The target was a DUF3558 domain-containing protein from Amycolatopsis, possibly a single domain of it. Its site was a set of strands bordered by loops and a stretch of helix, mixing hydrophobic side chains with charged ones.

Target sequence: MDIPIDLARFKQAPCSGLTDAQAQELVGPTVESKARPNGDAGPGCGWSPPAAARPLVYVVFGGQTNRGLTAVYEAKGKAYKFVEPLASVDDYPLVAFGAEDERATKGHCLVAVGTSNSEVISIGLEQSEANIGKKDPCDTAREVAIRVLATVRGAN

The starting design, a 64-residue minibinder: MSEEEETIRVVLEDLHKKGFEVVFEFEAEPEPNIPNLLIIPTPDVVEVIVKVNGKERVFILEPK

This is the structural model for those sequences.
């Protein structure tokens, strides 16, 4: 990763991390966004259909400890028994992680995108129930990462 | 025990078995159109939000 991304605008307005078109493409035509700008996990936004828990795209801008992707790798084999690097997006490293590998069983993947030496974008992906066991949620989370990175880099 | 309180118990027990500990919890006014259960994991913390009695019960967990 050669060019750190400035997340400041998106920490102020985290639902701007996906355009409406991107959100509709990832979730569906009725998608609604829900901001949590002051959430304790960090400023974030969730995208899902109205009155439905799934599919869910959740994006958090930044982290609590300024450790970037190091936070994932330091917990590998401890709390995070699932840690799998994914193909990078425009030379920004991606890693799937979690307490367990829940891709097939729950249609769930959590991905951290290294945006600088100290910061990440965190992406949580929950597949619709129909897609559990049929679509790899880490592939879908990577598709989210592609679109979020396009948006945040286009704004800088 | 209400269905919402049972949800809290099950989720927190599962996270505890996975090596997370609750470090902070509080109640807040609910955000509109939030699902009844929201789990926001990041590399540093997991935030669990459950709607109970018209409020949000929020739990912050750290990996241990």
């Amino acid at each position: 990763m050669d060019i750190p991304i400035d997340l400041a605008r998106f920490k102020q307005a985290p639902c701007s991390g996906l355009t409406d078109a991107q959100a509709q493409e990832l979730v569906g035509p009725t998608v609604e966004s829900k901001a949590r700008p002051n959430g304790d996990a960090g400023p974030g936004c969730g995208w899902s259909p109205p009155a439905a828990a799934r599919p869910l795209v959740y994006v958090v801008f930044g982290g609590q400890t300024n450790r970037g992707l190091t936070a994932v790798y330091e917990a590998k084999g401890k709390a995070y028994k699932f840690v799998e690097p994914l193909a990078s997006v425009d030379d920004y490293p991606l890693v799937a992680f979690g307490a367990e590998d829940e891709r097939a069983t729950k249609g769930h993947c959590l991905v951290a995108v290294g945006t600088s030496n100290s910061e990440v974008i965190s992406i949580g992906l929950e597949q619709s129930e129909a897609n559990i066991g049929k679509k790899d949620p880490c592939d879908t989370a990577r598709e989210v990462a592609i679109r979020v990175l396009a948006t945040v880099r286009g704004a800088n | 025990m209400s269905e919402e309180e049972e949800t809290i118990r099950v989720v927190l027990e599962d996270l505890h078995k996975k090596g997370f500990e609750v470090v902070f919890e509080f109640e807040a006014e609910p955000e509109p159109n939030i699902p009844n259960l929201l789990i926001i994991p990041t590399p540093d913390v997991v935030e669990v939000i459950v709607k109970v009695n018209g409020k949000e019960r929020v739990f912050i967990l750290e990996p241990k």

All structures and effects on binding described here were predicted by computer, and none was measured at the bench. Each mutant was made from, and compared with, the baseline, meaning the best design up to that point. Changes always refer to the binder.

F20R was predicted to bind far more weakly. F20, in the first strand, had rested against target Y80, and the mutant could not be placed reliably on the target. A charged, flexible side chain was probably a poor substitute for a ring beside that tyrosine.

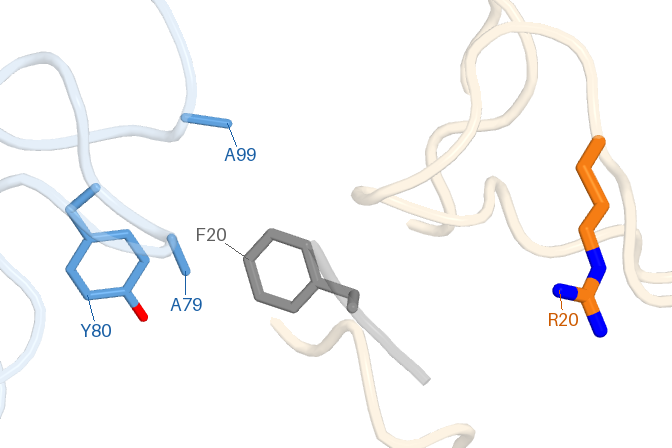
F20R overlaid on the earlier pose, with the old side chain gray, the new one orange, and target A79, Y80 and A99 blue. Dashes in these pictures mark polar contacts in a single prediction; the description keeps to bonds found in a majority of the models.

P63L, in the fourth strand, also gave much weaker predicted binding. The proline had only grazed target A79 and Y80, yet no dependable complex emerged without it. Its rigid backbone may have mattered more than those contacts.

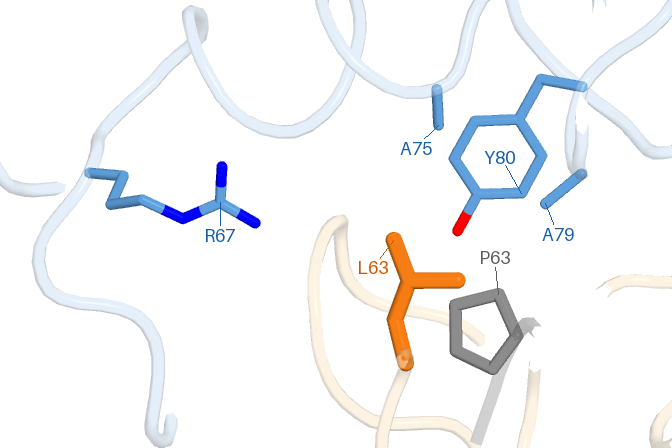
P63L with target R67, A75, A79 and Y80.

With K18L, the binder was expected to bind much more weakly. From the helix, K18 had lain against target A99 and E100 and formed a salt bridge with E102. Leucine offered this acidic loop no charge, a likely reason the binding mode became uncertain.

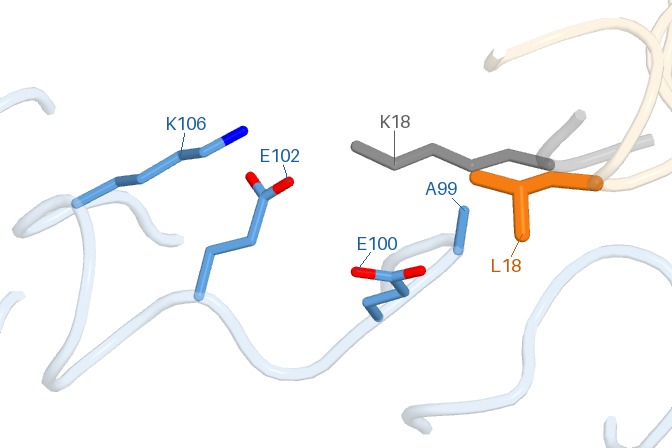
K18L beside target A99, E100, E102 and K106.

The helix mutant L12S was predicted to bind more weakly. L12 had no consistent contact with the target, so contacts did not explain the mutant's doubtful placement. A small polar serine may have loosened the binder's own core.

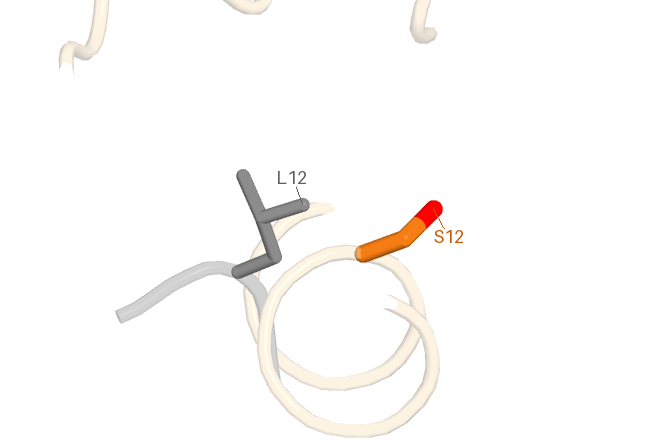
L12S, with no target residue close enough to draw.

K18F was modelled as binding far more weakly. Phenylalanine offered bulk for packing against target A99 and E100 but could not replace the salt bridge to E102, and no convincing arrangement was found. Together with K18L, this suggested that hydrophobic surface was not enough here.

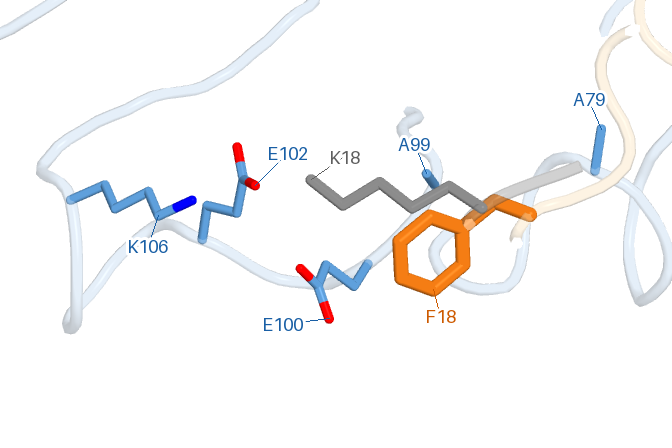
K18F among target A79, A99, E100, E102 and K106.

Combining D44G and E47R weakened predicted binding greatly. Loop residue D44 had hydrogen-bonded to target Q64 and T65 and paired with R67. E47, in the third strand, had formed a salt bridge with target R36 and hydrogen bonds to the backbone of D40 and A41. The mutant had no well-defined binding mode. Repulsion between the new arginine and target R36 was plausible, but the changes could not be separated.

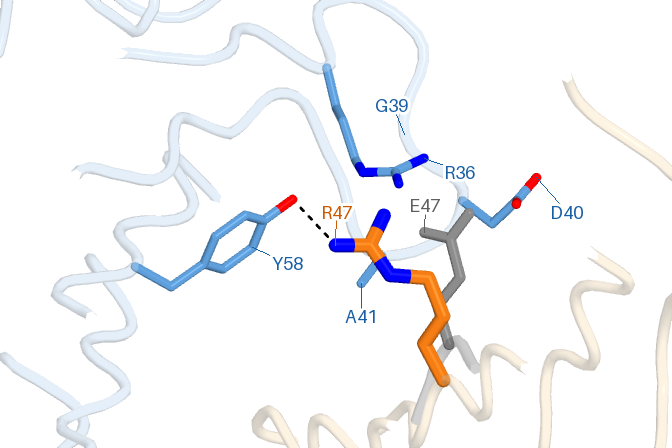
E47R with target R36, G39, D40, A41 and Y58.

D44T was predicted to bind about as tightly as the baseline and was not kept. Threonine still touched target T65 but gave up the aspartate's hydrogen bonds and its salt bridge to R67, while binder F20 lost its packing against target Y80. The aspartate's polar contacts therefore seemed dispensable.

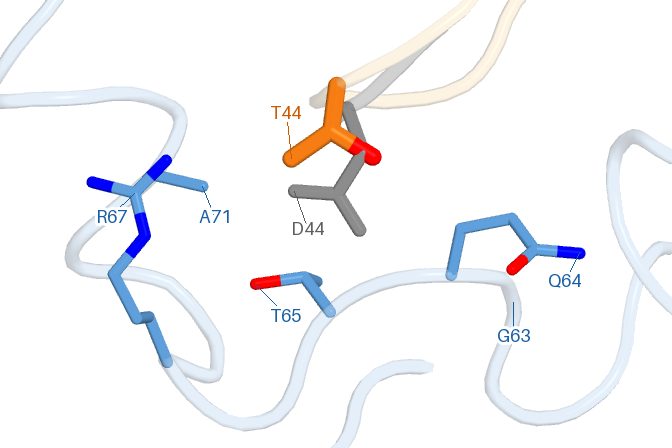
D44T near target G63, Q64, T65, R67 and A71.

The double mutant F20V and E31K was expected to bind much more weakly. Valine removed the ring that had met target Y80, and lysine reversed a loop charge at the fringe of target A35 and R36. Either could have accounted for the unresolved complex, although F20R had already shown position 20 to be sensitive.

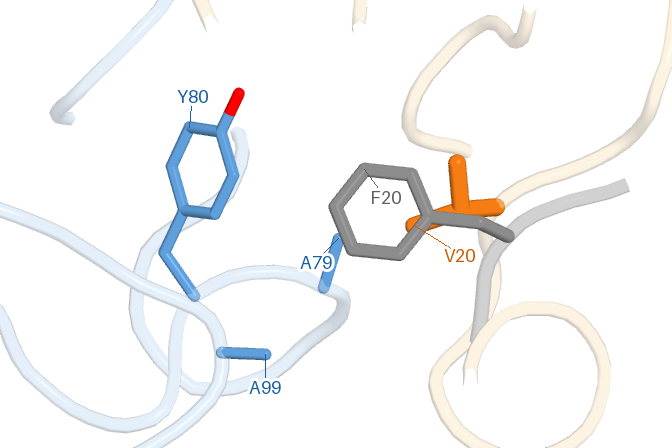
F20V with target A79, Y80 and A99.

The mutant carrying V11I and F24M was predicted to bind more tightly and became the baseline. Helix position 11 made no lasting target contact before or after, and position 24, in the first strand, only brushed target D40 with either side chain. The contacts did not explain the gain, and neither change could be credited alone.

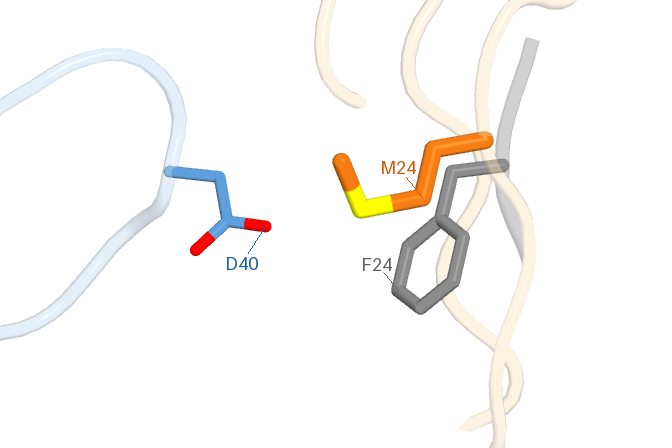
F24M beside target D40.

On this new baseline, E62M weakened predicted binding. Neither side chain at this fourth-strand position steadily engaged the target, but neighbouring P63, which by now rested on target Y80, lost that contact. The cost may thus have been indirect.

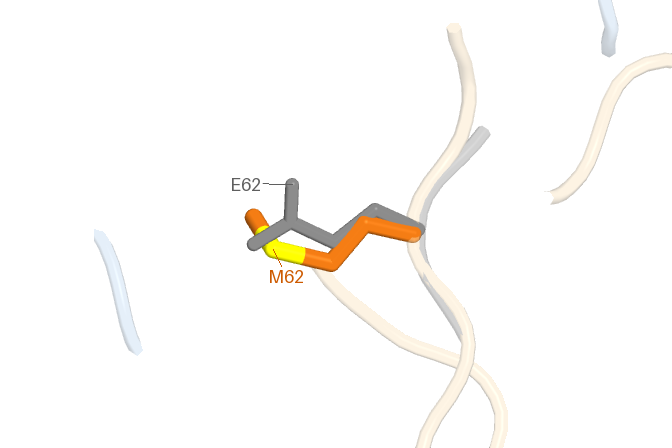
E62M, with no target residue within drawing range.

N33L with L38I was computed to bind more weakly. Loop position 33 traded a glancing contact with target K34 for one with R36, while position 38, in the second strand, stayed against target Y58. Such small differences did not reveal which change was responsible.

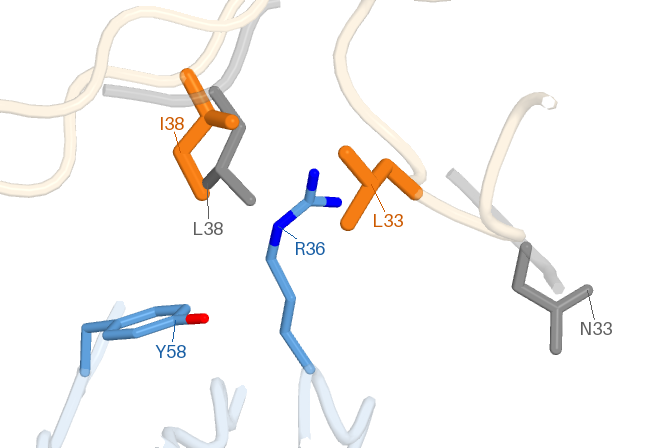
L38I and N33L with target R36 and Y58.

Predicted binding fell steeply for K18M with I40D. Methionine removed the charge that had paired with target E102, and aspartate put a carboxylate where second-strand I40 had made hydrophobic contact with target Y58. Both were plausible reasons why the mutant found no reliable position.

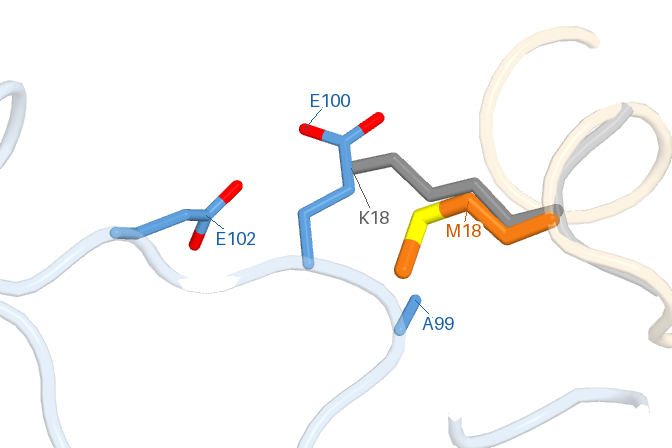
K18M overlaid on the earlier pose, with target A99, E100 and E102.

At the C-terminus, K64E was predicted to bind more weakly. The lysine had lightly touched target K78 and A79, whereas glutamate held no steady contact, and binder P63 shifted from target Y80 to A79. As with E62M, disturbed packing on that tyrosine may have contributed.

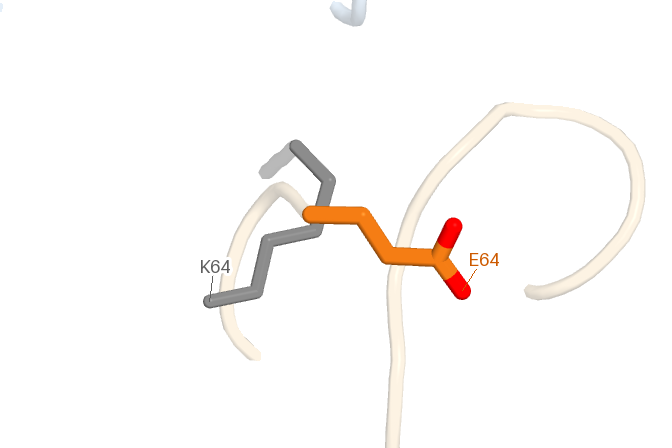
K64E, with no target residue near enough to show.

E47M was expected to bind far more weakly. Methionine could reproduce neither the glutamate's salt bridge to target R36 nor its hydrogen bonds to the backbone of D40 and A41, and the complex became poorly defined. This single change pointed to the carboxylate as an anchor.

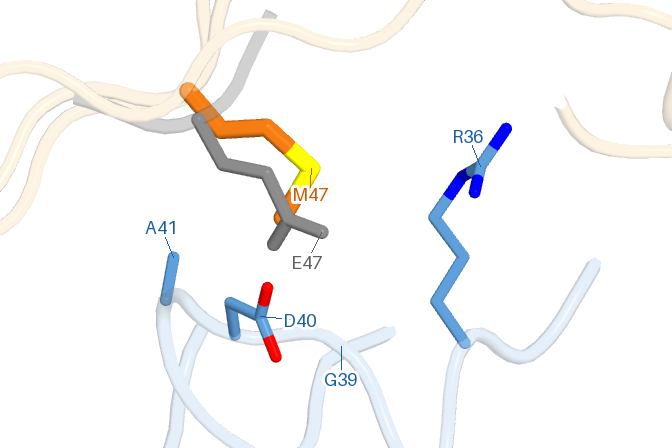
E47M with target R36, G39, D40 and A41.

F26R, in the first strand, was predicted to bind more tightly and was carried forward. Phenylalanine had simply leaned on target D40, whereas arginine formed a salt bridge with it, apparently outweighing the like charge of target R36 nearby. Binder M24 also settled against target D40, and binder E47 against target A41.

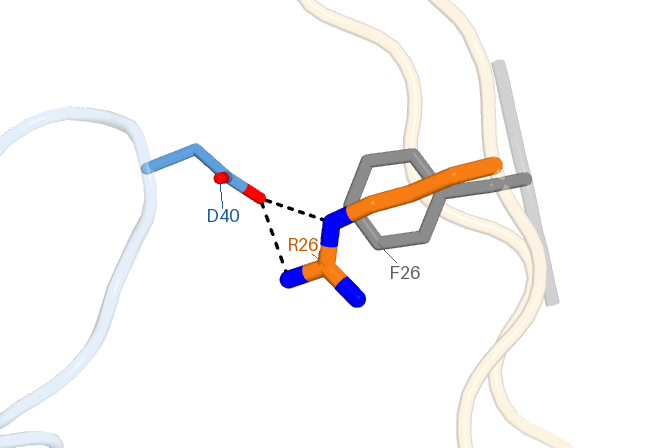
F26R beside target D40.

P41A tightened predicted binding and joined the baseline. Both side chains at this second-strand position contacted target L110, but with alanine, binder P43 also reached target A71. Elsewhere, binder K18 drew near the like-charged target K106, and binder E47, P63 and K64 lost contacts with target G39, Y80 and A79, respectively. A freer backbone may have let the adjoining loop seat better.

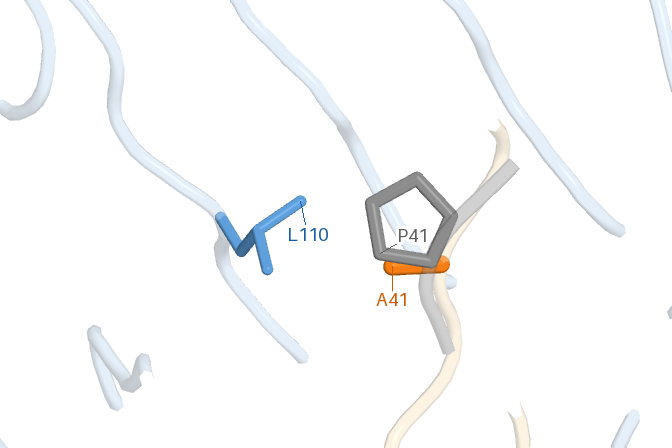
P41A next to target L110.

Together, K18Q and T42Q were modelled as binding much more weakly. Glutamine at 18 lacked the charge to pair with target E102. At 42, it may have been too long for the space where the second-strand threonine had met target V60 and S122, with its backbone hydrogen-bonded to Y80. No trustworthy complex emerged, and the two effects could not be told apart.

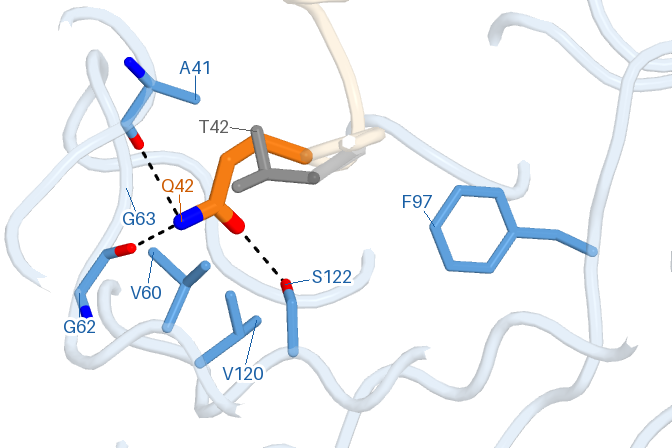
T42Q among target A41, V60, G62, G63, F97, V120 and S122.

The best design overall carried V11I, F24M, F26R and P41A. It was predicted to bind far more tightly than the start, through a confidently modelled interface.

Final sequence: MSEEEETIRVILEDLHKKGFEVVMEREAEPEPNIPNLLIIATPDVVEVIVKVNGKERVFILEPK

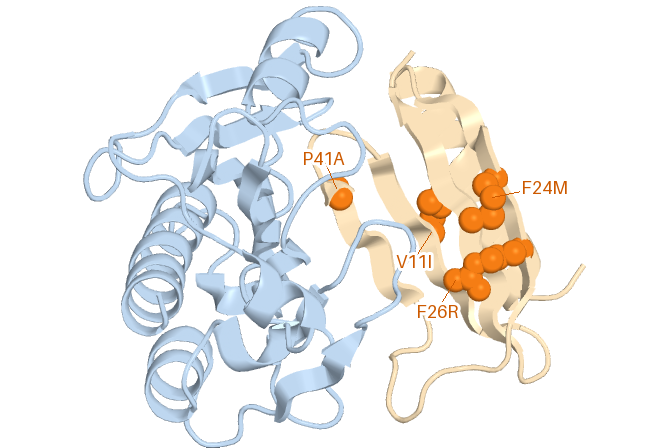
The whole final complex, with the target pale blue, the binder pale orange and side chains that differ from the start as orange spheres.

The predictions favored a binder with complementary charges around a largely hydrophobic centre. The preferred charges were lysine at 18 for target E102, glutamate at 47 for target R36 and the nearby backbone, and arginine at 26 for target D40. In the centre, binder L38 and I40 covered target Y58, a small alanine at 41 met target L110, and T42 fitted against target V60 and S122. Binder P43, never varied, nestled among target A71, V72, F97, A112 and V120, while aromatic F20 lay on target A79 and Y80. Position 44 accepted aspartate or threonine, and I11 and M24 were supported only as a pair.

The predictions argued most clearly against hydrophobic replacements for binder K18 or E47, arginine in place of F20, and leucine in place of P63. They also favored leaving binder L12, E62 and K64 alone, even though these had little or no contact with the target.